# Mutations in a minibinder against a Haliotis ubiquitin-conjugating enzyme E2 variant 2-like protein

Target sequence: MAAFMQQSQGSAEMPRGFYLLEELEQGEKGNGDGTISWGLEDEDDRHLFRWTGTIIGPPRSPFEGRIYNLRIHCGENYPDECPTMRFVTKVNLNCVDSKGVVDLKKLDDCKHKGRFCLKSILQALRKLMSHKDNCKHSQPSEGCTYN

Starting binder sequence: MSEEEERREYMRRMIPKQVEFWLRFIKKALERIRNSEGEERREARRELRSILRDFFETVELLDNPKDRRYYLERFDEEVEELLEEIERR

Every structure and effect described here was computed, not measured.

## D54I

Against the starting design, D54I was predicted to leave a far poorer binder. Binder D54, on helix 2, had formed a salt bridge with R46 in a target loop, and the mutant could not be placed on the target with confidence. A branched hydrocarbon side chain may be a poor neighbor for this charged group.

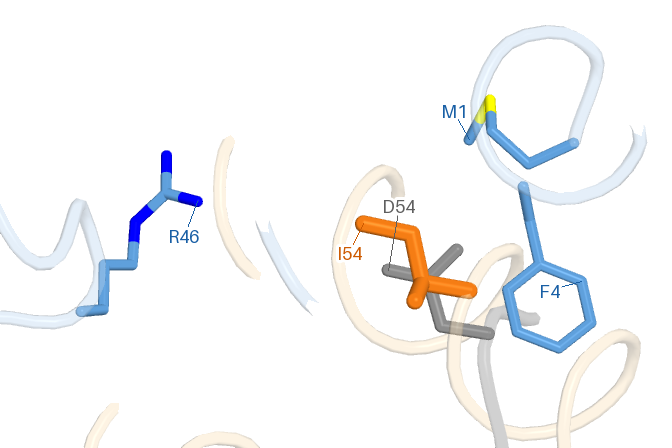
D54I near target M1, F4 and R46, with the old side chain gray, the new one orange and target residues blue. Each close-up shows one of several predicted models, with close polar atoms joined by dashes; the text follows the consensus of the predictions, so the two can differ.

## R7W and F21V

Following R7W and F21V, the binder was predicted to bind much more weakly. On helix 1, R7 had hydrogen-bonded to the backbone of target A12 and touched A12 and M14, while binder F21 had rested against target L21, R46 and L48. No reliable complex emerged. Valine probably could not fill the space left by the ring, but either mutation could have been responsible.

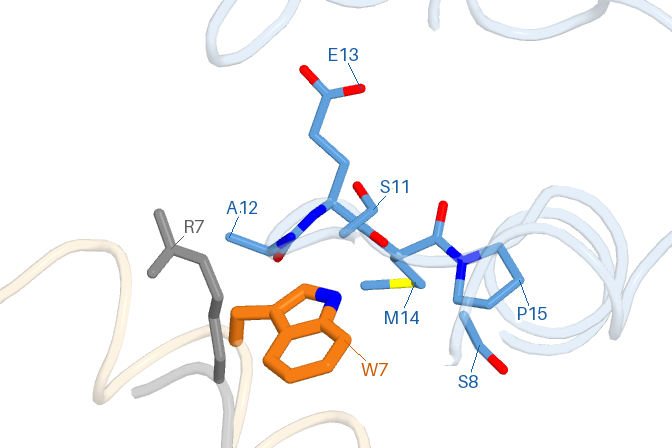
R7W beside target S8 and S11 through P15.

## M14Q

The computed verdict on M14Q was sharply reduced binding. Binder M14, on helix 1, had lain against F18, L21 and E22 of a target helix, and the mutant had no dependable binding arrangement. Glutamine is similar in length to methionine but polar, which suggests that this largely hydrophobic patch needed a nonpolar partner.

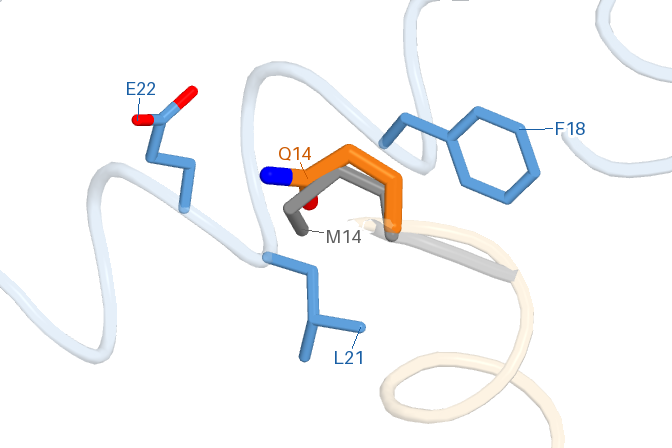
M14Q overlaid on the earlier pose, with target F18, L21 and E22.

## E47G and E57M

The predicted effect of E47G and E57M on binding was strongly detrimental. On helix 2, E47 had formed a salt bridge with target R46, whereas E57 had made no lasting contact. The mutant's position on the target was uncertain. Glycine removed a charge and may have loosened the helix, although its effect could not be separated from that of E57M.

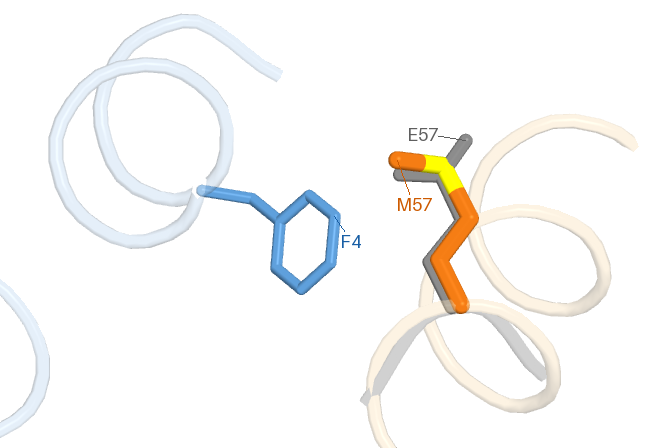
E57M overlaid on the earlier pose, near target F4.

## L61F

L61F was flagged for a possible gain in predicted affinity. Binder L61, on helix 2, had not consistently reached the target, but phenylalanine contacted target E13, M14, P15 and F18. The larger ring plausibly extended the interface onto the loop preceding the target helix.

The binder also shifted. Its W22 gained contacts with target G17 and L21, its Y10 lost those with target M14 and F18, and its R13 approached the like charge of target K29. This candidate became the best design so far.

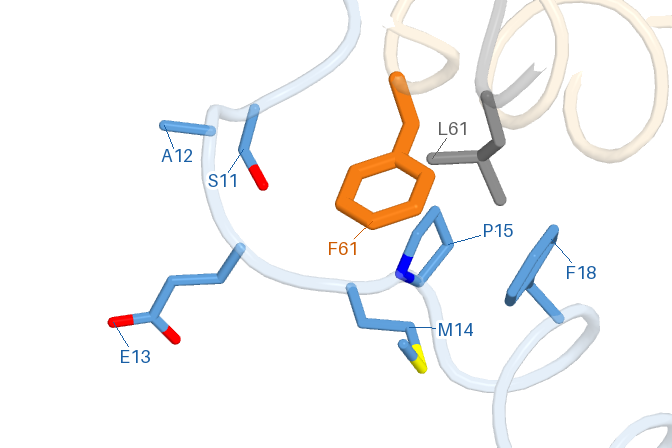
L61F with target S11 through P15 and F18, the old binder overlaid on the new pose.

## M11I and I15V

With M11I and I15V added, the complex was expected to be more stable. In the L61F design, binder M11 had only grazed target F18, and I15 had no persistent contact. Now I11 met target M14 and V15 met target F18, both from helix 1.

The binder shifted again, restoring contacts of its R7 with target M14 and of its Y10 with target M14 and F18. The new W22 contacts disappeared, as did the close approach of R13 to target K29. The shorter side chains may have let the helix seat better, but neither mutation was tested alone. Both were carried forward with L61F as the best design so far.

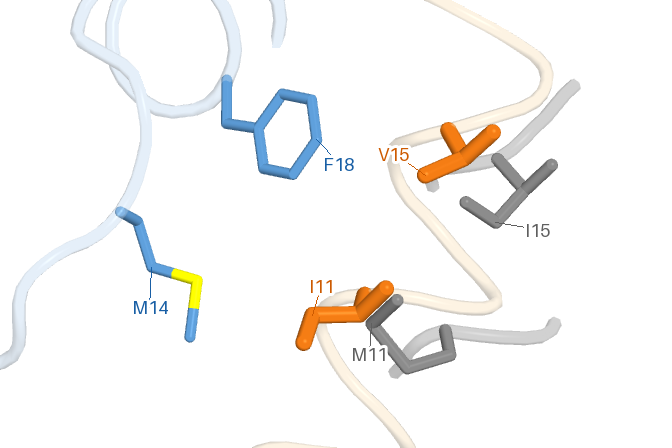
M11I and I15V with target M14 and F18, the old binder overlaid on the new pose.

## M14G

Against the best design so far, M14G was predicted to leave a much poorer binder. Methionine had covered target F18, L21 and E22, whereas glycine scarcely reached F18. The binder moved, and its Y10 lost contact with target Y19 and a hydrogen bond to E22. A new salt bridge from binder K17 to target E22 did not compensate. Together with M14Q, this suggested a need for both bulk and hydrophobicity.

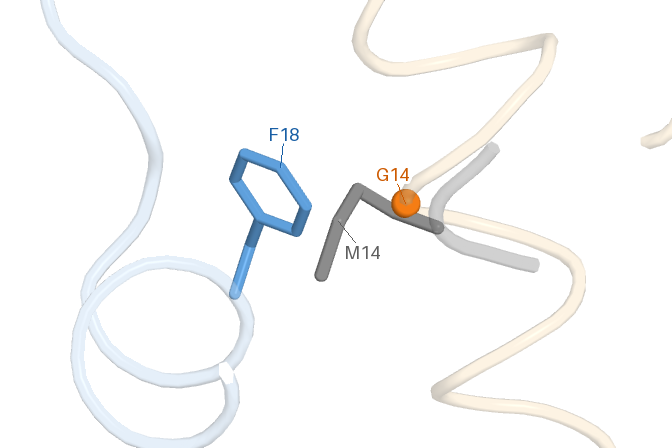
M14G with target F18, the old binder overlaid on the new pose.

## Y10R

Following Y10R, the binder was predicted to hold the target far more weakly. Binder Y10, on helix 1, had touched target M14, F18, Y19 and E22 and hydrogen-bonded to E22. Arginine made only a salt bridge with E22. Binder R7 and W22 also lost contacts, although Q18 gained a hydrogen bond to the target F18 backbone. The charge pair apparently could not replace the ring's broad packing.

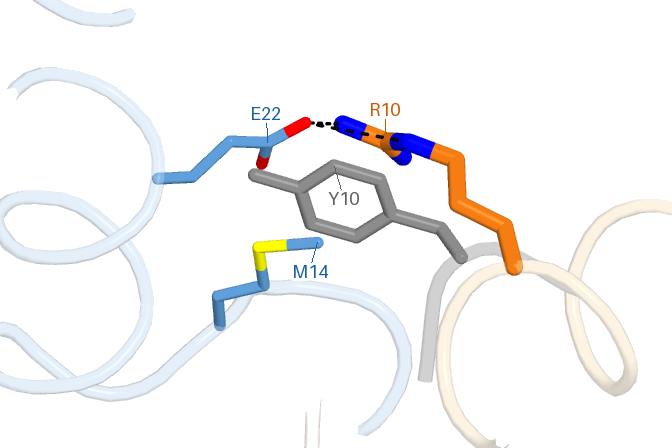
Y10R with target M14 and E22, the old binder overlaid on the new pose.

## Q18L

The verdict on Q18L was greatly reduced predicted binding. Binder Q18, on helix 1, had contacted target F18 and L21, and leucine kept both and added G17. Binder Y10 lost contact with target Y19 but gained a hydrogen bond to the F18 backbone. These changes did not explain so large a loss, and a hydrophobic side chain was evidently no guarantee of a better fit.

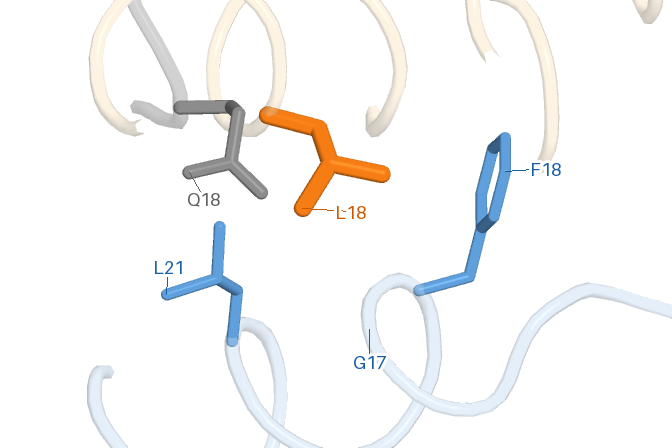
Q18L with target G17, F18 and L21.

## Y10R and K17R

The modelled effect of Y10R and K17R was highly unfavorable. Binder R10 touched target E22 and formed a salt bridge with it, but lacked the tyrosine's contacts with target M14, F18 and Y19. Nearby on helix 1, R17 paired with target E28, whereas K17 had paired with E25. Y10R alone had caused a large loss, so the contribution of K17R was unclear.

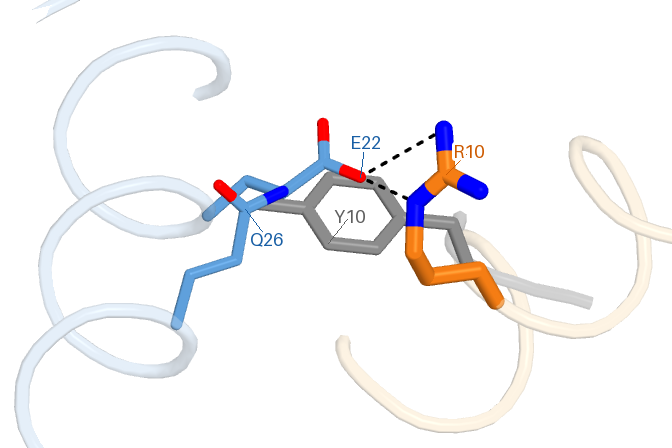
Y10R with target E22 and Q26, the old binder overlaid on the new pose.

## D54E

D54E was flagged as probably neutral for predicted affinity and was not retained. The longer glutamate did not maintain the salt bridge with target R46, and binder S50 lost its hydrogen bond to the same arginine. That bridge therefore seemed dispensable in this design. The earlier loss with D54I may instead have reflected the removal of negative charge or the introduction of a hydrophobic group.

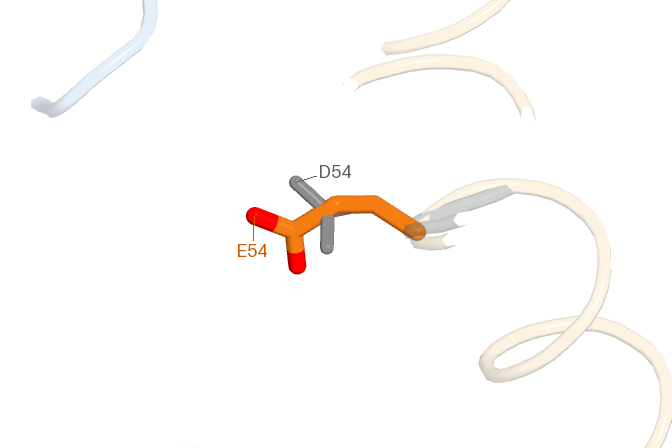
D54E with the old binder overlaid on the new pose and no target residue close enough to draw.

## K17R and Q18L

With K17R and Q18L, the complex was expected to be far less stable. Binder R17 preserved the salt bridge with target E25, and L18 again added target G17 to the contacts with F18 and L21. The contacts offered no explanation, but Q18L alone had been enough for a large loss.

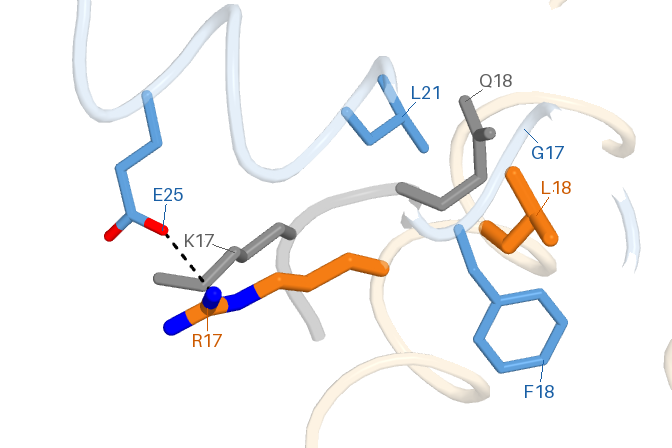
Q18L and K17R with target G17, F18, L21 and E25.

## F25D

Against the best design so far, F25D was predicted to yield a far weaker binder. Binder F25, on helix 1, had lain against target D44 and R46, and no trustworthy pose was found with aspartate. The mutation removed a broad ring and may also have brought a repelling charge close to the acidic target loop spanning E43 to D45.

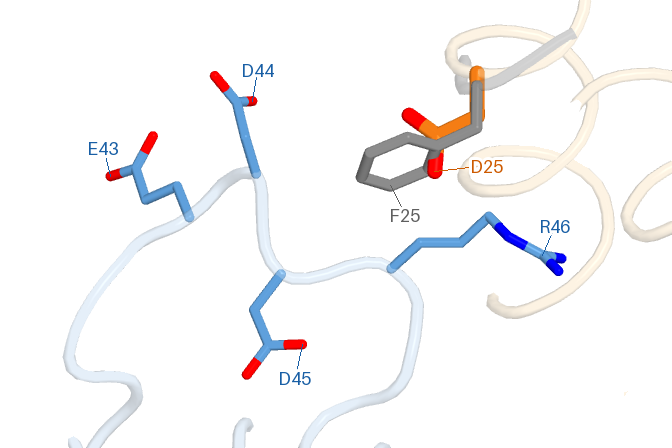
F25D overlaid on the earlier pose, with target E43, D44, D45 and R46.

## K17R and Y70E

Following K17R and Y70E, the binder was predicted to bind more weakly. Binder R17 kept the salt bridge with target E25 and also packed against it. Position 70, on binder helix 3, made no stable target contact with either side chain. Y70E might have disturbed the binder's own fold, but the contacts did not explain the decline, and neither mutation was isolated.

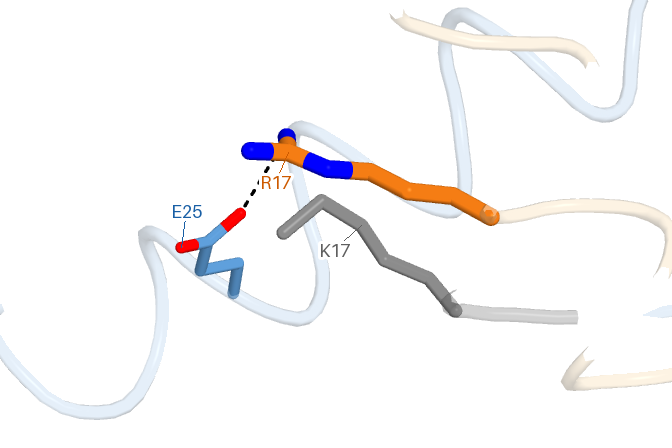
K17R with target E25.

## M14G and S50E

The computed verdict on M14G and S50E was markedly reduced binding. On helix 2, E50 replaced the serine's hydrogen bond to target R46 with a salt bridge. Binder E47 gained contact with that arginine, while W22 lost it. Glycine again left only marginal contact with target F18, and binder Y10 again lost its Y19 contact and E22 hydrogen bond. The added charge pair did not rescue the loss seen with M14G alone.

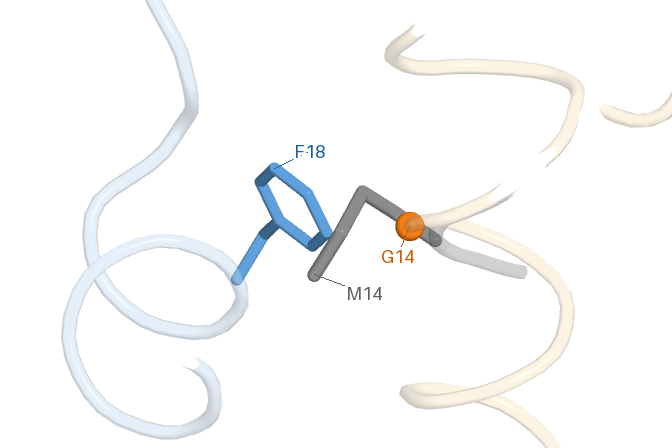
M14G with target F18, the old binder overlaid on the new pose.

## F25H and D54Y

The predicted effect of F25H and D54Y was severely detrimental. Both original side chains had engaged target R46, F25 by packing and D54 by a salt bridge, and the mutant could not be positioned reliably. A smaller, more polar ring at 25 or a bulky, uncharged one at 54 could have been responsible.

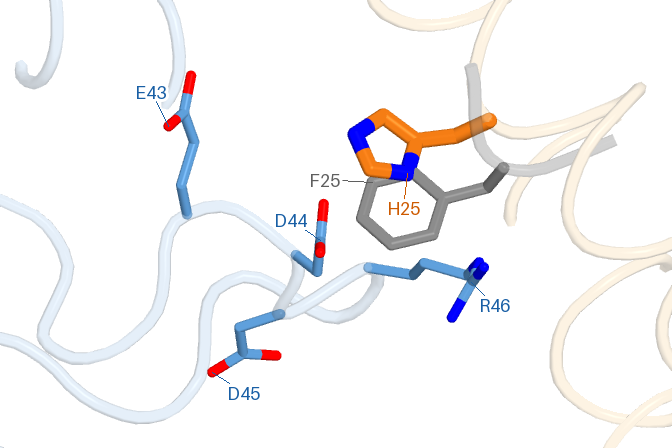
F25H with target E43, D44, D45 and R46.

## F25L

F25L was flagged for a likely large loss of predicted affinity. Leucine still touched target D44 and R46. Binder R24 gained a salt bridge with target E43, and binder K28 gained packing against D44. Further along the helix, however, Y10 lost packing against target Y19 and E22, and I11 against target M14. Hydrophobicity alone thus seemed insufficient, and the flat phenyl ring may have helped seat the whole helix.

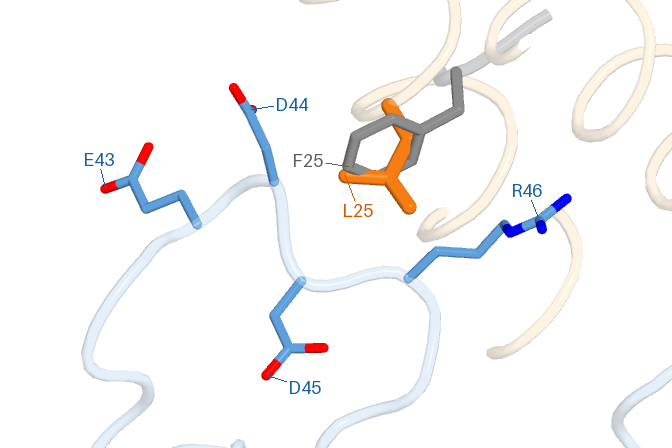
F25L with target E43, D44, D45 and R46.

## F61Y

With F61Y, the complex was expected to be about as stable as before. In the best design so far, binder F61 contacted only target P15, and tyrosine did the same. The shared aromatic ring presumably sufficed against the proline, with no evident benefit from the hydroxyl. F61 was kept.

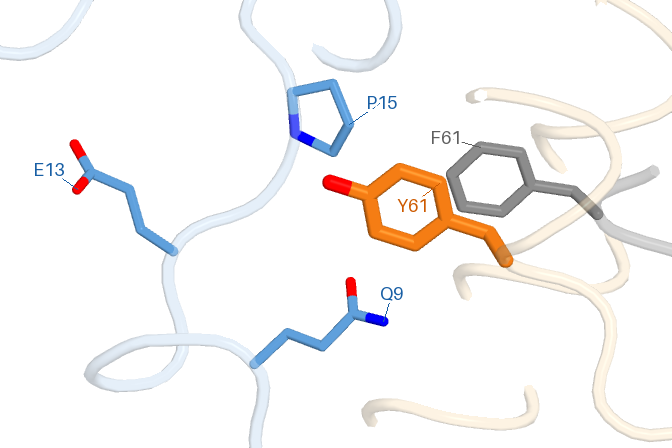
F61Y with target Q9, E13 and P15.

## E3T

Against the best design so far, E3T was predicted to leave binding essentially unchanged. Neither side chain, near the start of binder helix 1, made sustained contact with the target, which probably explained the tolerance. E3 was kept.

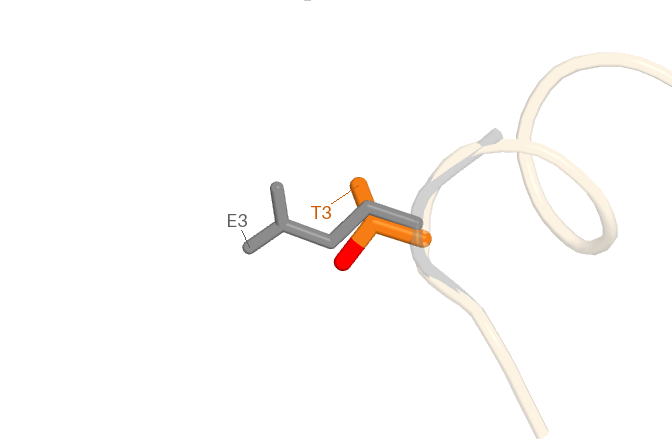
E3T with the old binder overlaid on the new pose and no target residue close enough to draw.

## Final design

The best design overall carried M11I, I15V and L61F. It was predicted to bind far better than the starting design, with a confidently modelled interface.

Final binder sequence: MSEEEERREYIRRMVPKQVEFWLRFIKKALERIRNSEGEERREARRELRSILRDFFETVEFLDNPKDRRYYLERFDEEVEELLEEIERR

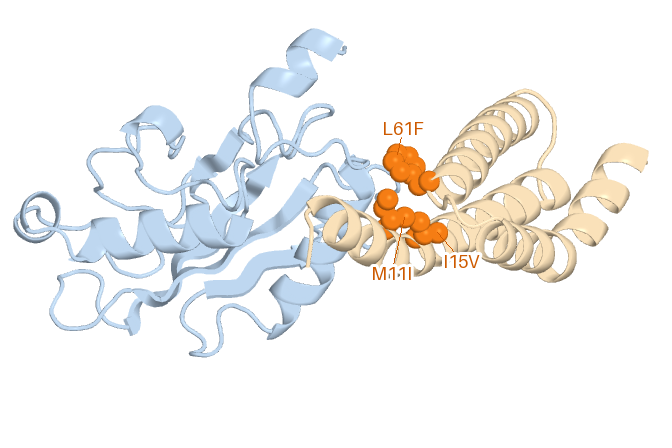
The final complex, with the target pale blue, the binder pale orange and side chains that differ from the start as orange spheres.

## What the predictions favor

The predictions favored close packing of binder helix 1 against target M14, F18, Y19, L21 and E22. This called for tyrosine at binder position 10, a sizable nonpolar side chain such as methionine at 14, and glutamine rather than leucine at 18. The compact, branched I11 and V15 were favored as a pair. From helix 2, an aromatic ring at 61, either phenylalanine or tyrosine, suited target P15.

Around target R46, the predictions favored phenylalanine at binder position 25 and an acidic residue at 54. Binder F21, W22, S50 and I51 also contacted this arginine, although their individual contributions were not established. Binder R13, K17, R24 and K28 complemented target E22, E25 and D44 with positive charge.

The predictions argued against glycine or glutamine at binder position 14, arginine at 10, aspartate or leucine at 25, and isoleucine at 54. More generally, added salt bridges did not make up for lost packing.